# Fitting an antibody to a charged surface on a CopY family regulator

How does a binder grip a surface where acidic and basic side chains lie side by side, mixed with aromatic rings and exposed backbone? Covering a charged group displaces the water around it, and a partner that attracts one residue may repel its neighbor. This is the problem posed by a site on a CopY family transcriptional regulator from Cellvibrionales, approached here with an antibody Fv. None of these antibodies has been made or assayed, so every structure and outcome is a prediction.

Target sequence: MSKTAKPAPDTQLSRRERQIMDALFEAGELSAQEVRDALPDAPGYSAVRALLAKLVEKKLVDFREDGPRYIYFPVIAQEEARTSALQKLLKTFFGGSTTAAVNALLGMNQEKLSTEEIAQLQDAINKAKQDQ

Starting antibody: VH: QVQLVQSGAEVKKPGASVKVSCKASGYGFTTNNVHWVRQAPGQRLEWMGWIFPYDGITRYSQKFQDRVTITRDTSTTTAYMELSSLRSEDTAVYYCALKIKLGPGAFKVIWGQGTMVTVSS VL: DIVMTQSPDSLAVSLGERATINCKSSQSLYSEENEVNALAWYQQKPGQPPNLLIYWASTRASGVPDRFSGSGSGTDFTLTISSLQAEDVAVYYCHQMFNYPQTFGGGTKVEIK

Computed backbone of the complex, before any changes:
Amino acid sequence: MSKTAKPAPDTQLSRRERQIMDALFEAGELSAQEVRDALPDAPGYSAVRALLAKLVEKKLVDFREDGPRYIYFPVIAQEEARTSALQKLLKTFFGGSTTAAVNALLGMNQEKLSTEEIAQLQDAINKAKQDQ
Amino acid sequence: QVQLVQSGAEVKKPGASVKVSCKASGYGFTTNNVHWVRQAPGQRLEWMGWIFPYDGITRYSQKFQDRVTITRDTSTTTAYMELSSLRSEDTAVYYCALKIKLGPGAFKVIWGQGTMVTVSS
Amino acid sequence: DIVMTQSPDSLAVSLGERATINCKSSQSLYSEENEVNALAWYQQKPGQPPNLLIYWASTRASGVPDRFSGSGSGTDFTLTISSLQAEDVAVYYCHQMFNYPQTFGGGTKVEIK
Repeated sequence: MSKTAKPAPDTQLSRRERQIMDALFEAGELSAQEVRDALPDAPGYSAVRALLAKLVEKKLVDFREDGPRYIYFPVIAQEEARTSALQKLLKTFFGGSTTAAVNALLGMNQEKLSTEEIAQLQDAINKAKQDQ
Repeated sequence: QVQLVQSGAEVKKPGASVKVSCKASGYGFTTNNVHWVRQAPGQRLEWMGWIFPYDGITRYSQKFQDRVTITRDTSTTTAYMELSSLRSEDTAVYYCALKIKLGPGAFKVIWGQGTMVTVSS
Repeated sequence: DIVMTQSPDSLAVSLGERATINCKSSQSLYSEENEVNALAWYQQKPGQPPNLLIYWASTRASGVPDRFSGSGSGTDFTLTISSLQAEDVAVYYCHQMFNYPQTFGGGTKVEIK
């Protein structure tokens, strides 16, 4: 029995991080200065860049270079790109075999899977059985 | 383990066009700028432009803006550079380069092997 | 266009000695937005593509030996090879990423004396 319930694993954004995400979703893309201009009671420019760097580290934001500037945008389509890449990998290297691909992945990570990760994989297998 | 492989050497007559391909293997093509840079024999490097493959946004050197078109195909992870109205001074090795983000403020650059384009009458 | 002027055009240095290459830009390369100088150094050997050594004027690229260092700011920049090795024989270019079009210096050929 846990002494305290852990928060849901969906990472909570700080107030400033959420404000930045809202600005990026609304505009599509912004430079760091444009993000600062969009925030109420904006922090200093260096603080805005630090917040953007944290959002990039969390993989919620990406950027492109435009000369010496960075242009930031939200990473909404990453799930679709991930799905397409997995499908192509299955086709290209495993003949479309999910079993071959999973076995190859488990062989690569044998020493590094935690007990929790193994349980999660087992749960996914069990759910796949029920959905047939 | 990103690698860029370019199409083979080309010989063209003045007034023709050339389209050079640059195929990326590995990760990183879609979300990093692909640059095109040329080098005439014995001369300095000359930047032509870049494309951001995610959405196809381009930036061109003004010198080439009327004659160069940079495109990409994300499904084949290939960038293209087309140069039209070729002149003898366009004889050069053409390079693609992928500028890969390693984090805020850090990057590496992977270069293709180069494509020799010779323009002669 | 920002003109990049390198000096010297060529340089002969004994093995193990210091090589110094200068690059001057026609205007400041300091980006106030990113608080960096938008200057890179490349090495190019015959028949090969360029290889990135230094970016943001002084940051060594991954895998580049620590004998390579960059310094300078504004309009004046220096690449230093503290102890020249045989594999360092190449042409070296500075490159500005501050304004479009991005431009390169004329190159400095480094040879063994």

Residues are numbered sequentially along each chain, without a standard antibody scheme. Each variant is built on the incumbent, the best design so far.

## 1. Light-chain position 100

What happens when light-chain Tyr100Ile puts a branched hydrocarbon in CDR-L3? The replacement is computed to be unfavorable, and the starting design stays. Tyrosine rests against target Asp66 and hydrogen-bonds to it and to the backbone of target Gly67. Isoleucine has no hydroxyl and only grazes Asp66. Light-chain Phe98 gains contact with target Pro68, apparently too little to compensate.

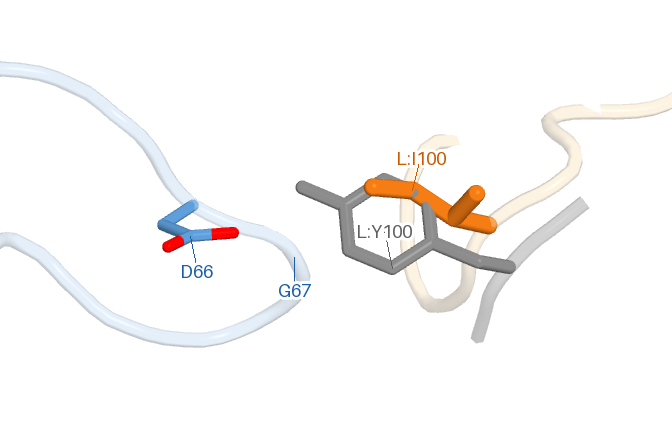
Light-chain Tyr100Ile beside target Asp66 and Gly67, with the old side chain gray, the new one orange and target residues blue. In every panel, a dashed line is a polar contact in that particular model; the text follows the consensus of the predictions, so the two can differ.

## 2. Heavy-chain 57 and 107, light-chain 38 and 100

How do heavy-chain Ile57Gln and Phe107Leu fare with light-chain Ala38Phe and Tyr100Lys? The combination is computed to be strongly unfavorable and is dropped. In the incumbent, heavy-chain Ile57 in CDR-H2 lies against target Arg64, while heavy-chain Phe107 and light-chain Ala38 brush target Glu65 and Pro68, respectively. The variant cannot be placed reliably, so its contacts are unknown. Losing the tyrosine probably contributes, but the blame cannot be divided.

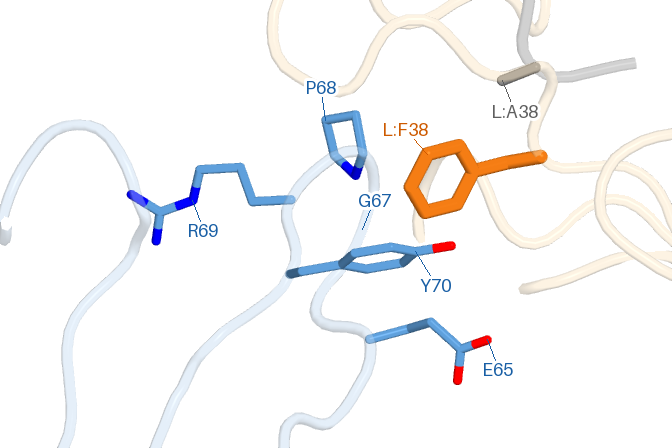
Light-chain Ala38Phe with target Glu65, Gly67, Pro68, Arg69 and Tyr70.

## 3. Light-chain positions 36 and 98

What comes of adding charges through light-chain Val36Lys in CDR-L1 and Phe98Glu in CDR-L3? This pair is computed to be favorable and gives a new incumbent. Position 36 has no lasting target contact before or after, and position 98 only skims target Pro68 in either form.

Elsewhere, light-chain Trp56 settles against Pro68, light-chain Glu33 hydrogen-bonds to the backbone of target Gln33, and heavy-chain Asp55 no longer sits near the like charge of target Glu29. The benefit may be indirect, since the replaced residues' own contacts do not explain it.

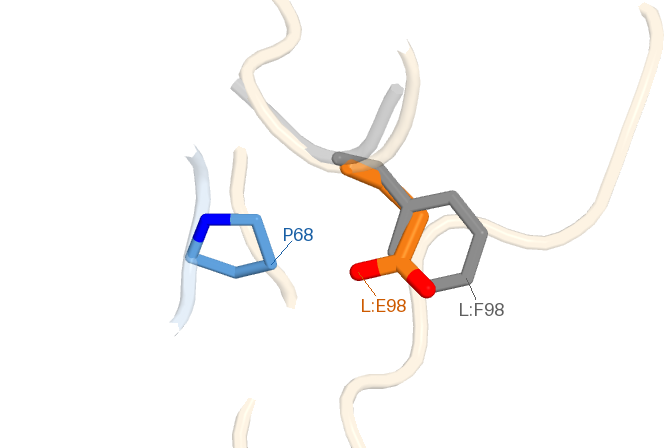
Light-chain Phe98Glu near target Pro68, with the earlier binder laid onto the variant's pose.

## 4. Light-chain position 97

What does the bulkier ring of light-chain Met97Trp do in CDR-L3? It is computed to be favorable and is carried forward. Methionine hardly reaches target Gly67 and Pro68, whereas tryptophan lies against them, and light-chain Ser31 also gains contact with Pro68. Glycine leaves its backbone exposed and proline offers a nonpolar ring, so a broad indole plausibly suits this loop. The gain comes although light-chain Glu33 loses its bond to target Gln33 and light-chain Glu35 loses its salt bridge to target Arg49.

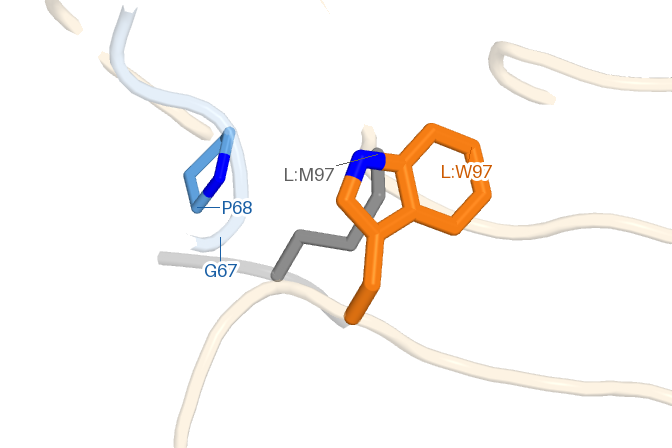
Light-chain Met97Trp with target Gly67 and Pro68.

## 5. Heavy-chain positions 55 and 103

How does the site respond to positive charge from heavy-chain Asp55Lys in CDR-H2 and Gly103Arg in CDR-H3? The computed effect is about neutral, so the incumbent stands. Asp55 only grazes target Arg64, while Lys55 forms a salt bridge with target Glu29. Arg103 brushes target Phe63, where glycine has no steady contact, and heavy-chain Pro104 gains packing against target Ala53, Phe63 and Tyr70. The cost of stripping water from the new charges may offset these additions.

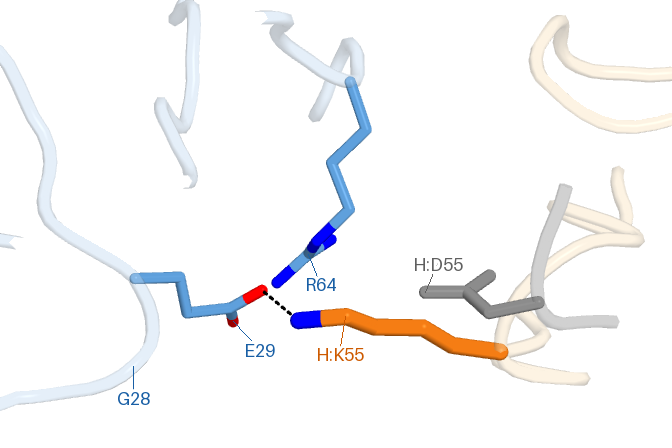
Heavy-chain Asp55Lys with target Gly28, Glu29 and Arg64.

## 6. Heavy-chain position 99

What if heavy-chain Lys99Glu reverses a charge in CDR-H3? The reversal is computed to be unfavorable, and lysine stays. Lys99 lies along target Glu65 and forms a salt bridge with it. Glutamate gives up that pairing and sets one negative charge beside another, which likely accounts for the result.

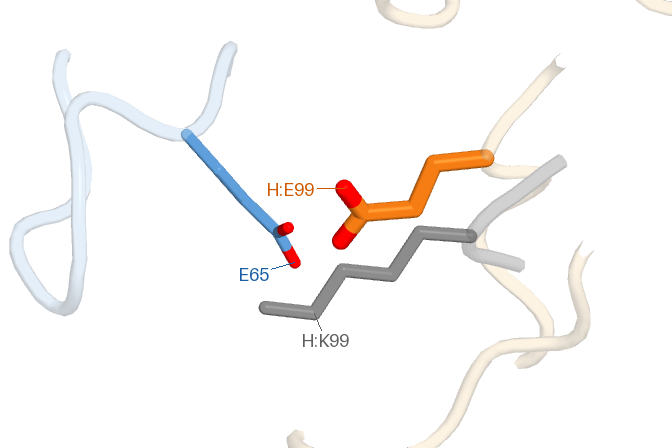
Heavy-chain Lys99Glu with target Glu65.

## 7. Heavy-chain position 30

Does heavy-chain Thr30Ile, a more hydrophobic choice in CDR-H1, make a difference? It is computed to be essentially neutral and is not kept. Neither side chain keeps steady contact with the target, so the interface presumably has little to gain or lose here.

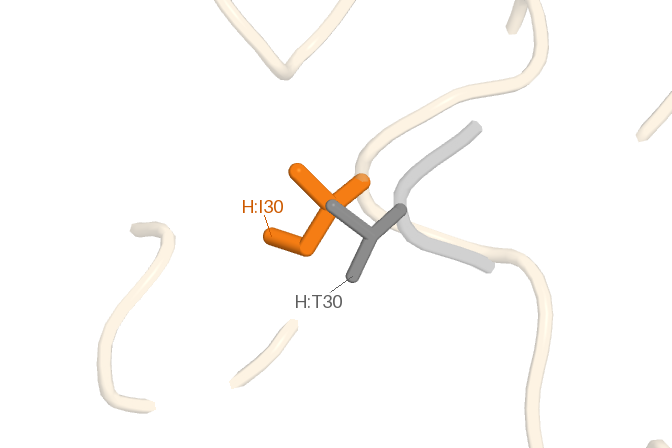
Heavy-chain Thr30Ile, with no target residue close enough to draw.

## 8. Heavy-chain 31, 101 and 103, light-chain 33

What follows from heavy-chain Thr31Ser, Lys101Gln and Gly103Tyr together with light-chain Glu33Tyr? On balance they are computed to be about neutral, and the incumbent remains. In the heavy chain, position 31 still skims target Asp62 and Phe63, and Tyr103 now brushes Phe63. Gln101 keeps lysine's packing against Phe63 but loses the hydrogen bond to its backbone and the salt bridge to Asp62.

In CDR-L1, Tyr33 gives up glutamate's salt bridge to target Arg69, lies against Pro68 and Arg69, and bonds to target Tyr45 through its backbone. Light-chain Trp97 loses its packing, while light-chain Glu35 regains target Arg49 and heavy-chain Pro104 meets target Phe63 and Tyr70. Gains and losses may cancel.

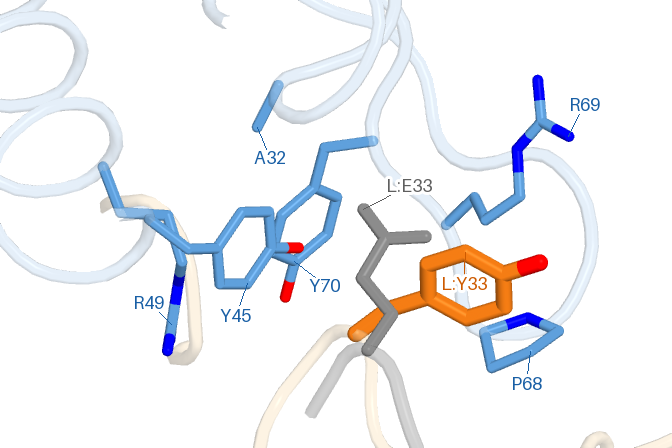
Light-chain Glu33Tyr with target residues including Tyr45, Pro68 and Arg69.

## 9. Heavy-chain 52 and light-chain 100

Where does pairing heavy-chain Phe52Arg in CDR-H2 with light-chain Tyr100Asn lead? The variant is computed to be strongly unfavorable and is set aside. No dependable bound arrangement emerges. In the incumbent, Phe52 rests against target Arg64 and Phe73, so arginine might meet a like charge there, while asparagine is probably too short to reproduce tyrosine's bonds.

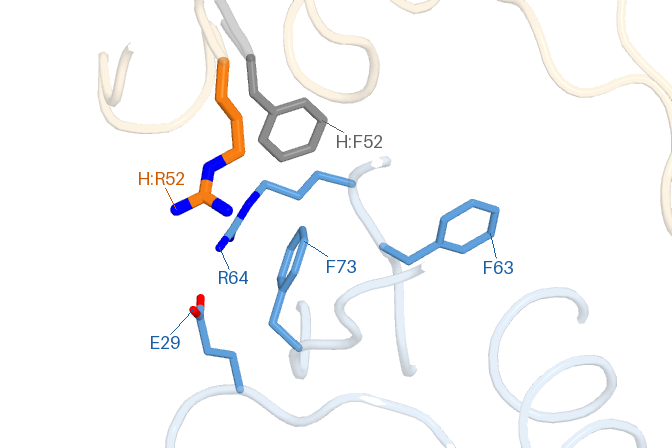
Heavy-chain Phe52Arg laid onto the earlier design's pose, with target Glu29, Phe63, Arg64 and Phe73.

## 10. Heavy-chain 52 and light-chain 100, a different pairing

And if light-chain Tyr100Asn comes with heavy-chain Phe52Tyr? This too is computed to be strongly unfavorable, leaving the incumbent in place. Tyr52 preserves the packing against target Arg64 and Phe73, but Asn100 has no stable hold on target Asp66 or Gly67. Heavy-chain Pro104 meets target Ala53 and light-chain Glu35 pairs with target Arg49, without rescuing the variant. The missing light-chain tyrosine is the likelier cause, although heavy-chain Tyr54 also loses Phe73, so position 52 may share the blame.

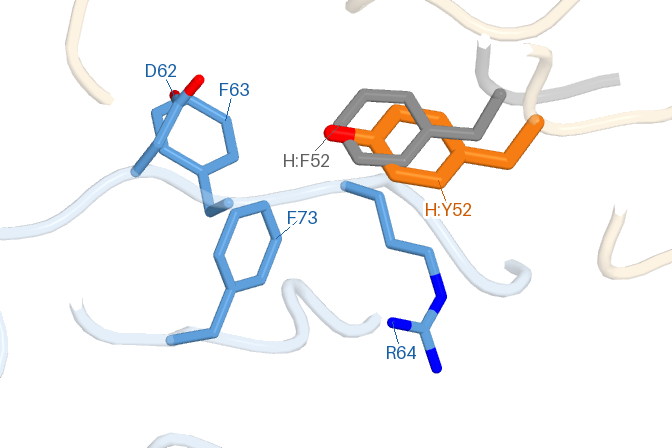
Heavy-chain Phe52Tyr with target Asp62, Phe63, Arg64 and Phe73.

## 11. Heavy-chain 57 and 101, light-chain 34 and 97

What is the effect of heavy-chain Ile57Thr and Lys101Pro with light-chain Asn34Gln and Trp97Leu? The set is computed to be unfavorable by a wide margin and is discarded. Thr57 loses isoleucine's contact with target Arg64. Pro101 still touches target Phe63 but lacks lysine's bonds to that backbone and to Asp62. Gln34 trades asparagine's hydrogen bond to the target Pro68 backbone for glancing contacts, while Leu97 still covers Gly67 and Pro68.

Heavy-chain Tyr54 and Gly105 also let go of target Phe73 and Tyr70, despite new contacts around target Glu65. The losses are too scattered to assign to one replacement.

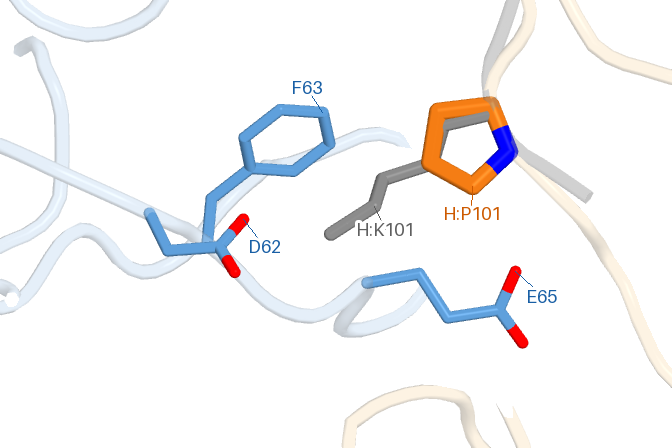
Heavy-chain Lys101Pro with target Asp62, Phe63 and Glu65.

## 12. Light-chain positions 34 and 100

How do light-chain Asn34Asp and Tyr100Met work together? They are computed to be strongly unfavorable, and neither is kept. With no trustworthy placement for the variant, only the old contacts offer clues. Aspartate cannot donate a hydrogen bond as Asn34 does to the target Pro68 backbone, and methionine lacks tyrosine's hydroxyl for target Asp66 and Gly67. Either loss could matter.

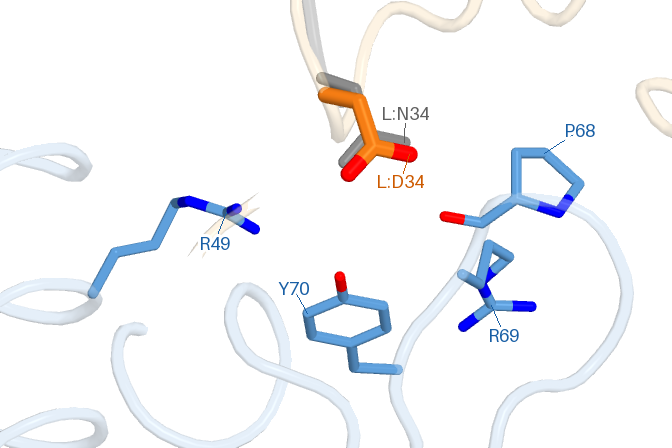
Light-chain Asn34Asp laid onto the earlier design's pose, with target Arg49, Pro68, Arg69 and Tyr70.

## 13. Heavy-chain 55 and 58, light-chain 33 and 61

What results from heavy-chain Asp55Lys and Thr58Ile with light-chain Glu33Ala and Ala61Gly? Computed to be favorable, this variant becomes the incumbent. Where Asp55 grazes target Arg64, Lys55 forms a salt bridge with Glu29 and lies against Phe73. Ala33 loses glutamate's salt bridge to target Arg69 and its packing against Tyr45, yet still touches Arg69 and hydrogen-bonds to Tyr45 through its backbone. Light-chain Glu35 regains its salt bridge to target Arg49.

Positions 58 in CDR-H2 and 61 in CDR-L2 have no steady target contact either way. Because Asp55Lys also appears in the neutral fifth variant, it cannot simply be given the credit.

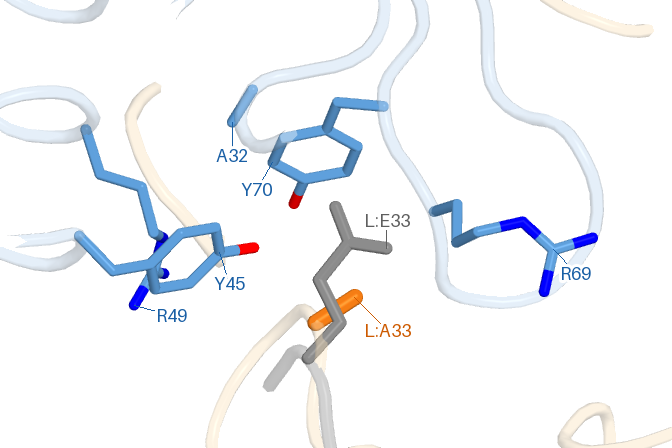
Light-chain Glu33Ala with target residues including Tyr45, Arg49 and Arg69.

## 14. Heavy-chain 52 and light-chain 33

What do the branched side chains of heavy-chain Phe52Ile and light-chain Ala33Thr bring? Their joint effect is computed to be strongly unfavorable, and the incumbent holds. The variant finds no reliable position on the target. Isoleucine may fit target Arg64 and Phe73 less well than a flat ring, or threonine may crowd alanine's approach to target Tyr45 and Arg69.

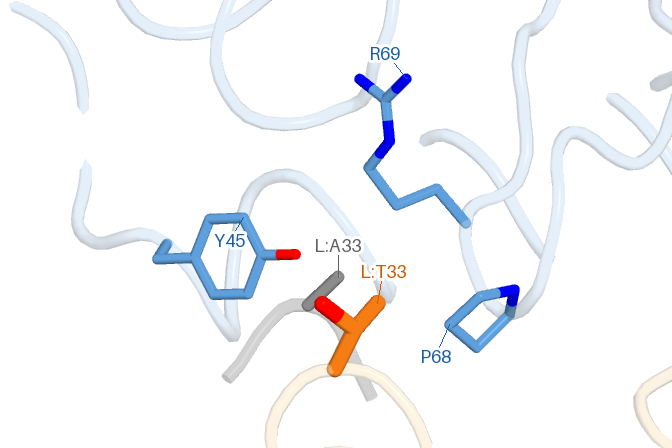
Light-chain Ala33Thr with target Tyr45, Pro68 and Arg69.

## 15. Heavy-chain position 99 again

How does heavy-chain Lys99Arg compare? It is computed to be about neutral, so lysine is retained. Arginine reproduces the packing and salt bridge with target Glu65. Taken with the glutamate variant, this suggests that positive charge matters more here than the group carrying it.

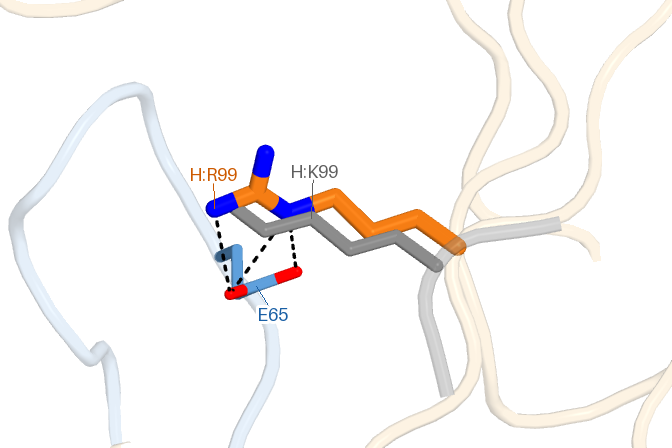
Heavy-chain Lys99Arg with target Glu65.

## The resulting design and its lessons

The best design is variant 13, whose predicted binding is far more favorable than the start's, with a confidently modelled interface. It carries heavy-chain Asp55Lys and Thr58Ile, and light-chain Glu33Ala, Val36Lys, Ala61Gly, Met97Trp and Phe98Glu.

Final antibody: VH: QVQLVQSGAEVKKPGASVKVSCKASGYGFTTNNVHWVRQAPGQRLEWMGWIFPYKGIIRYSQKFQDRVTITRDTSTTTAYMELSSLRSEDTAVYYCALKIKLGPGAFKVIWGQGTMVTVSS VL: DIVMTQSPDSLAVSLGERATINCKSSQSLYSEANEKNALAWYQQKPGQPPNLLIYWASTRGSGVPDRFSGSGSGTDFTLTISSLQAEDVAVYYCHQWENYPQTFGGGTKVEIK

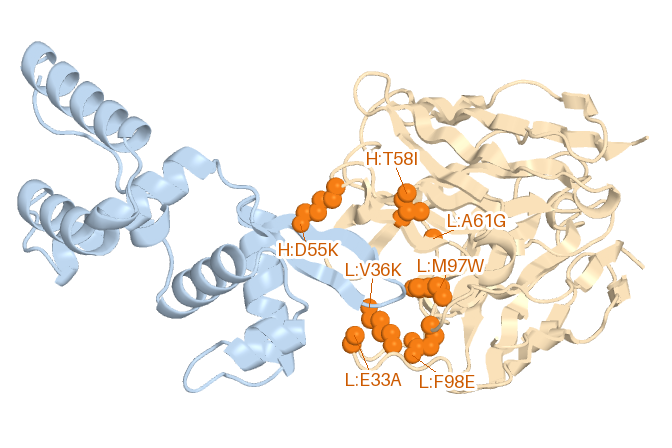
The whole final complex, with the target pale blue, the binder pale orange and side chains that differ from the start as orange spheres.

The predictions favor aromatic side chains around target Asp66, Gly67 and Pro68: light-chain Tyr100 for hydrogen bonding and packing, and light-chain Trp97 for broad coverage. They also favor a positive residue at heavy-chain 99, facing target Glu65.

With less certainty, because the replacements come in groups, they favor keeping heavy-chain Phe52, Tyr54 and Ile57 over the patch formed by target Arg64 and Phe73, and light-chain Asn34 at the Pro68 backbone. Lysines at heavy-chain 55 and 101 suit target Glu29 and Asp62, though neither is shown to be essential, and light-chain 33 can be small and uncharged.

The changes to avoid are an acid opposite target Glu65, removal of light-chain Tyr100 and, more tentatively, loss of the ring at heavy-chain 52. An added salt bridge does not guarantee better predicted binding, so weigh each against what shifts elsewhere in the interface.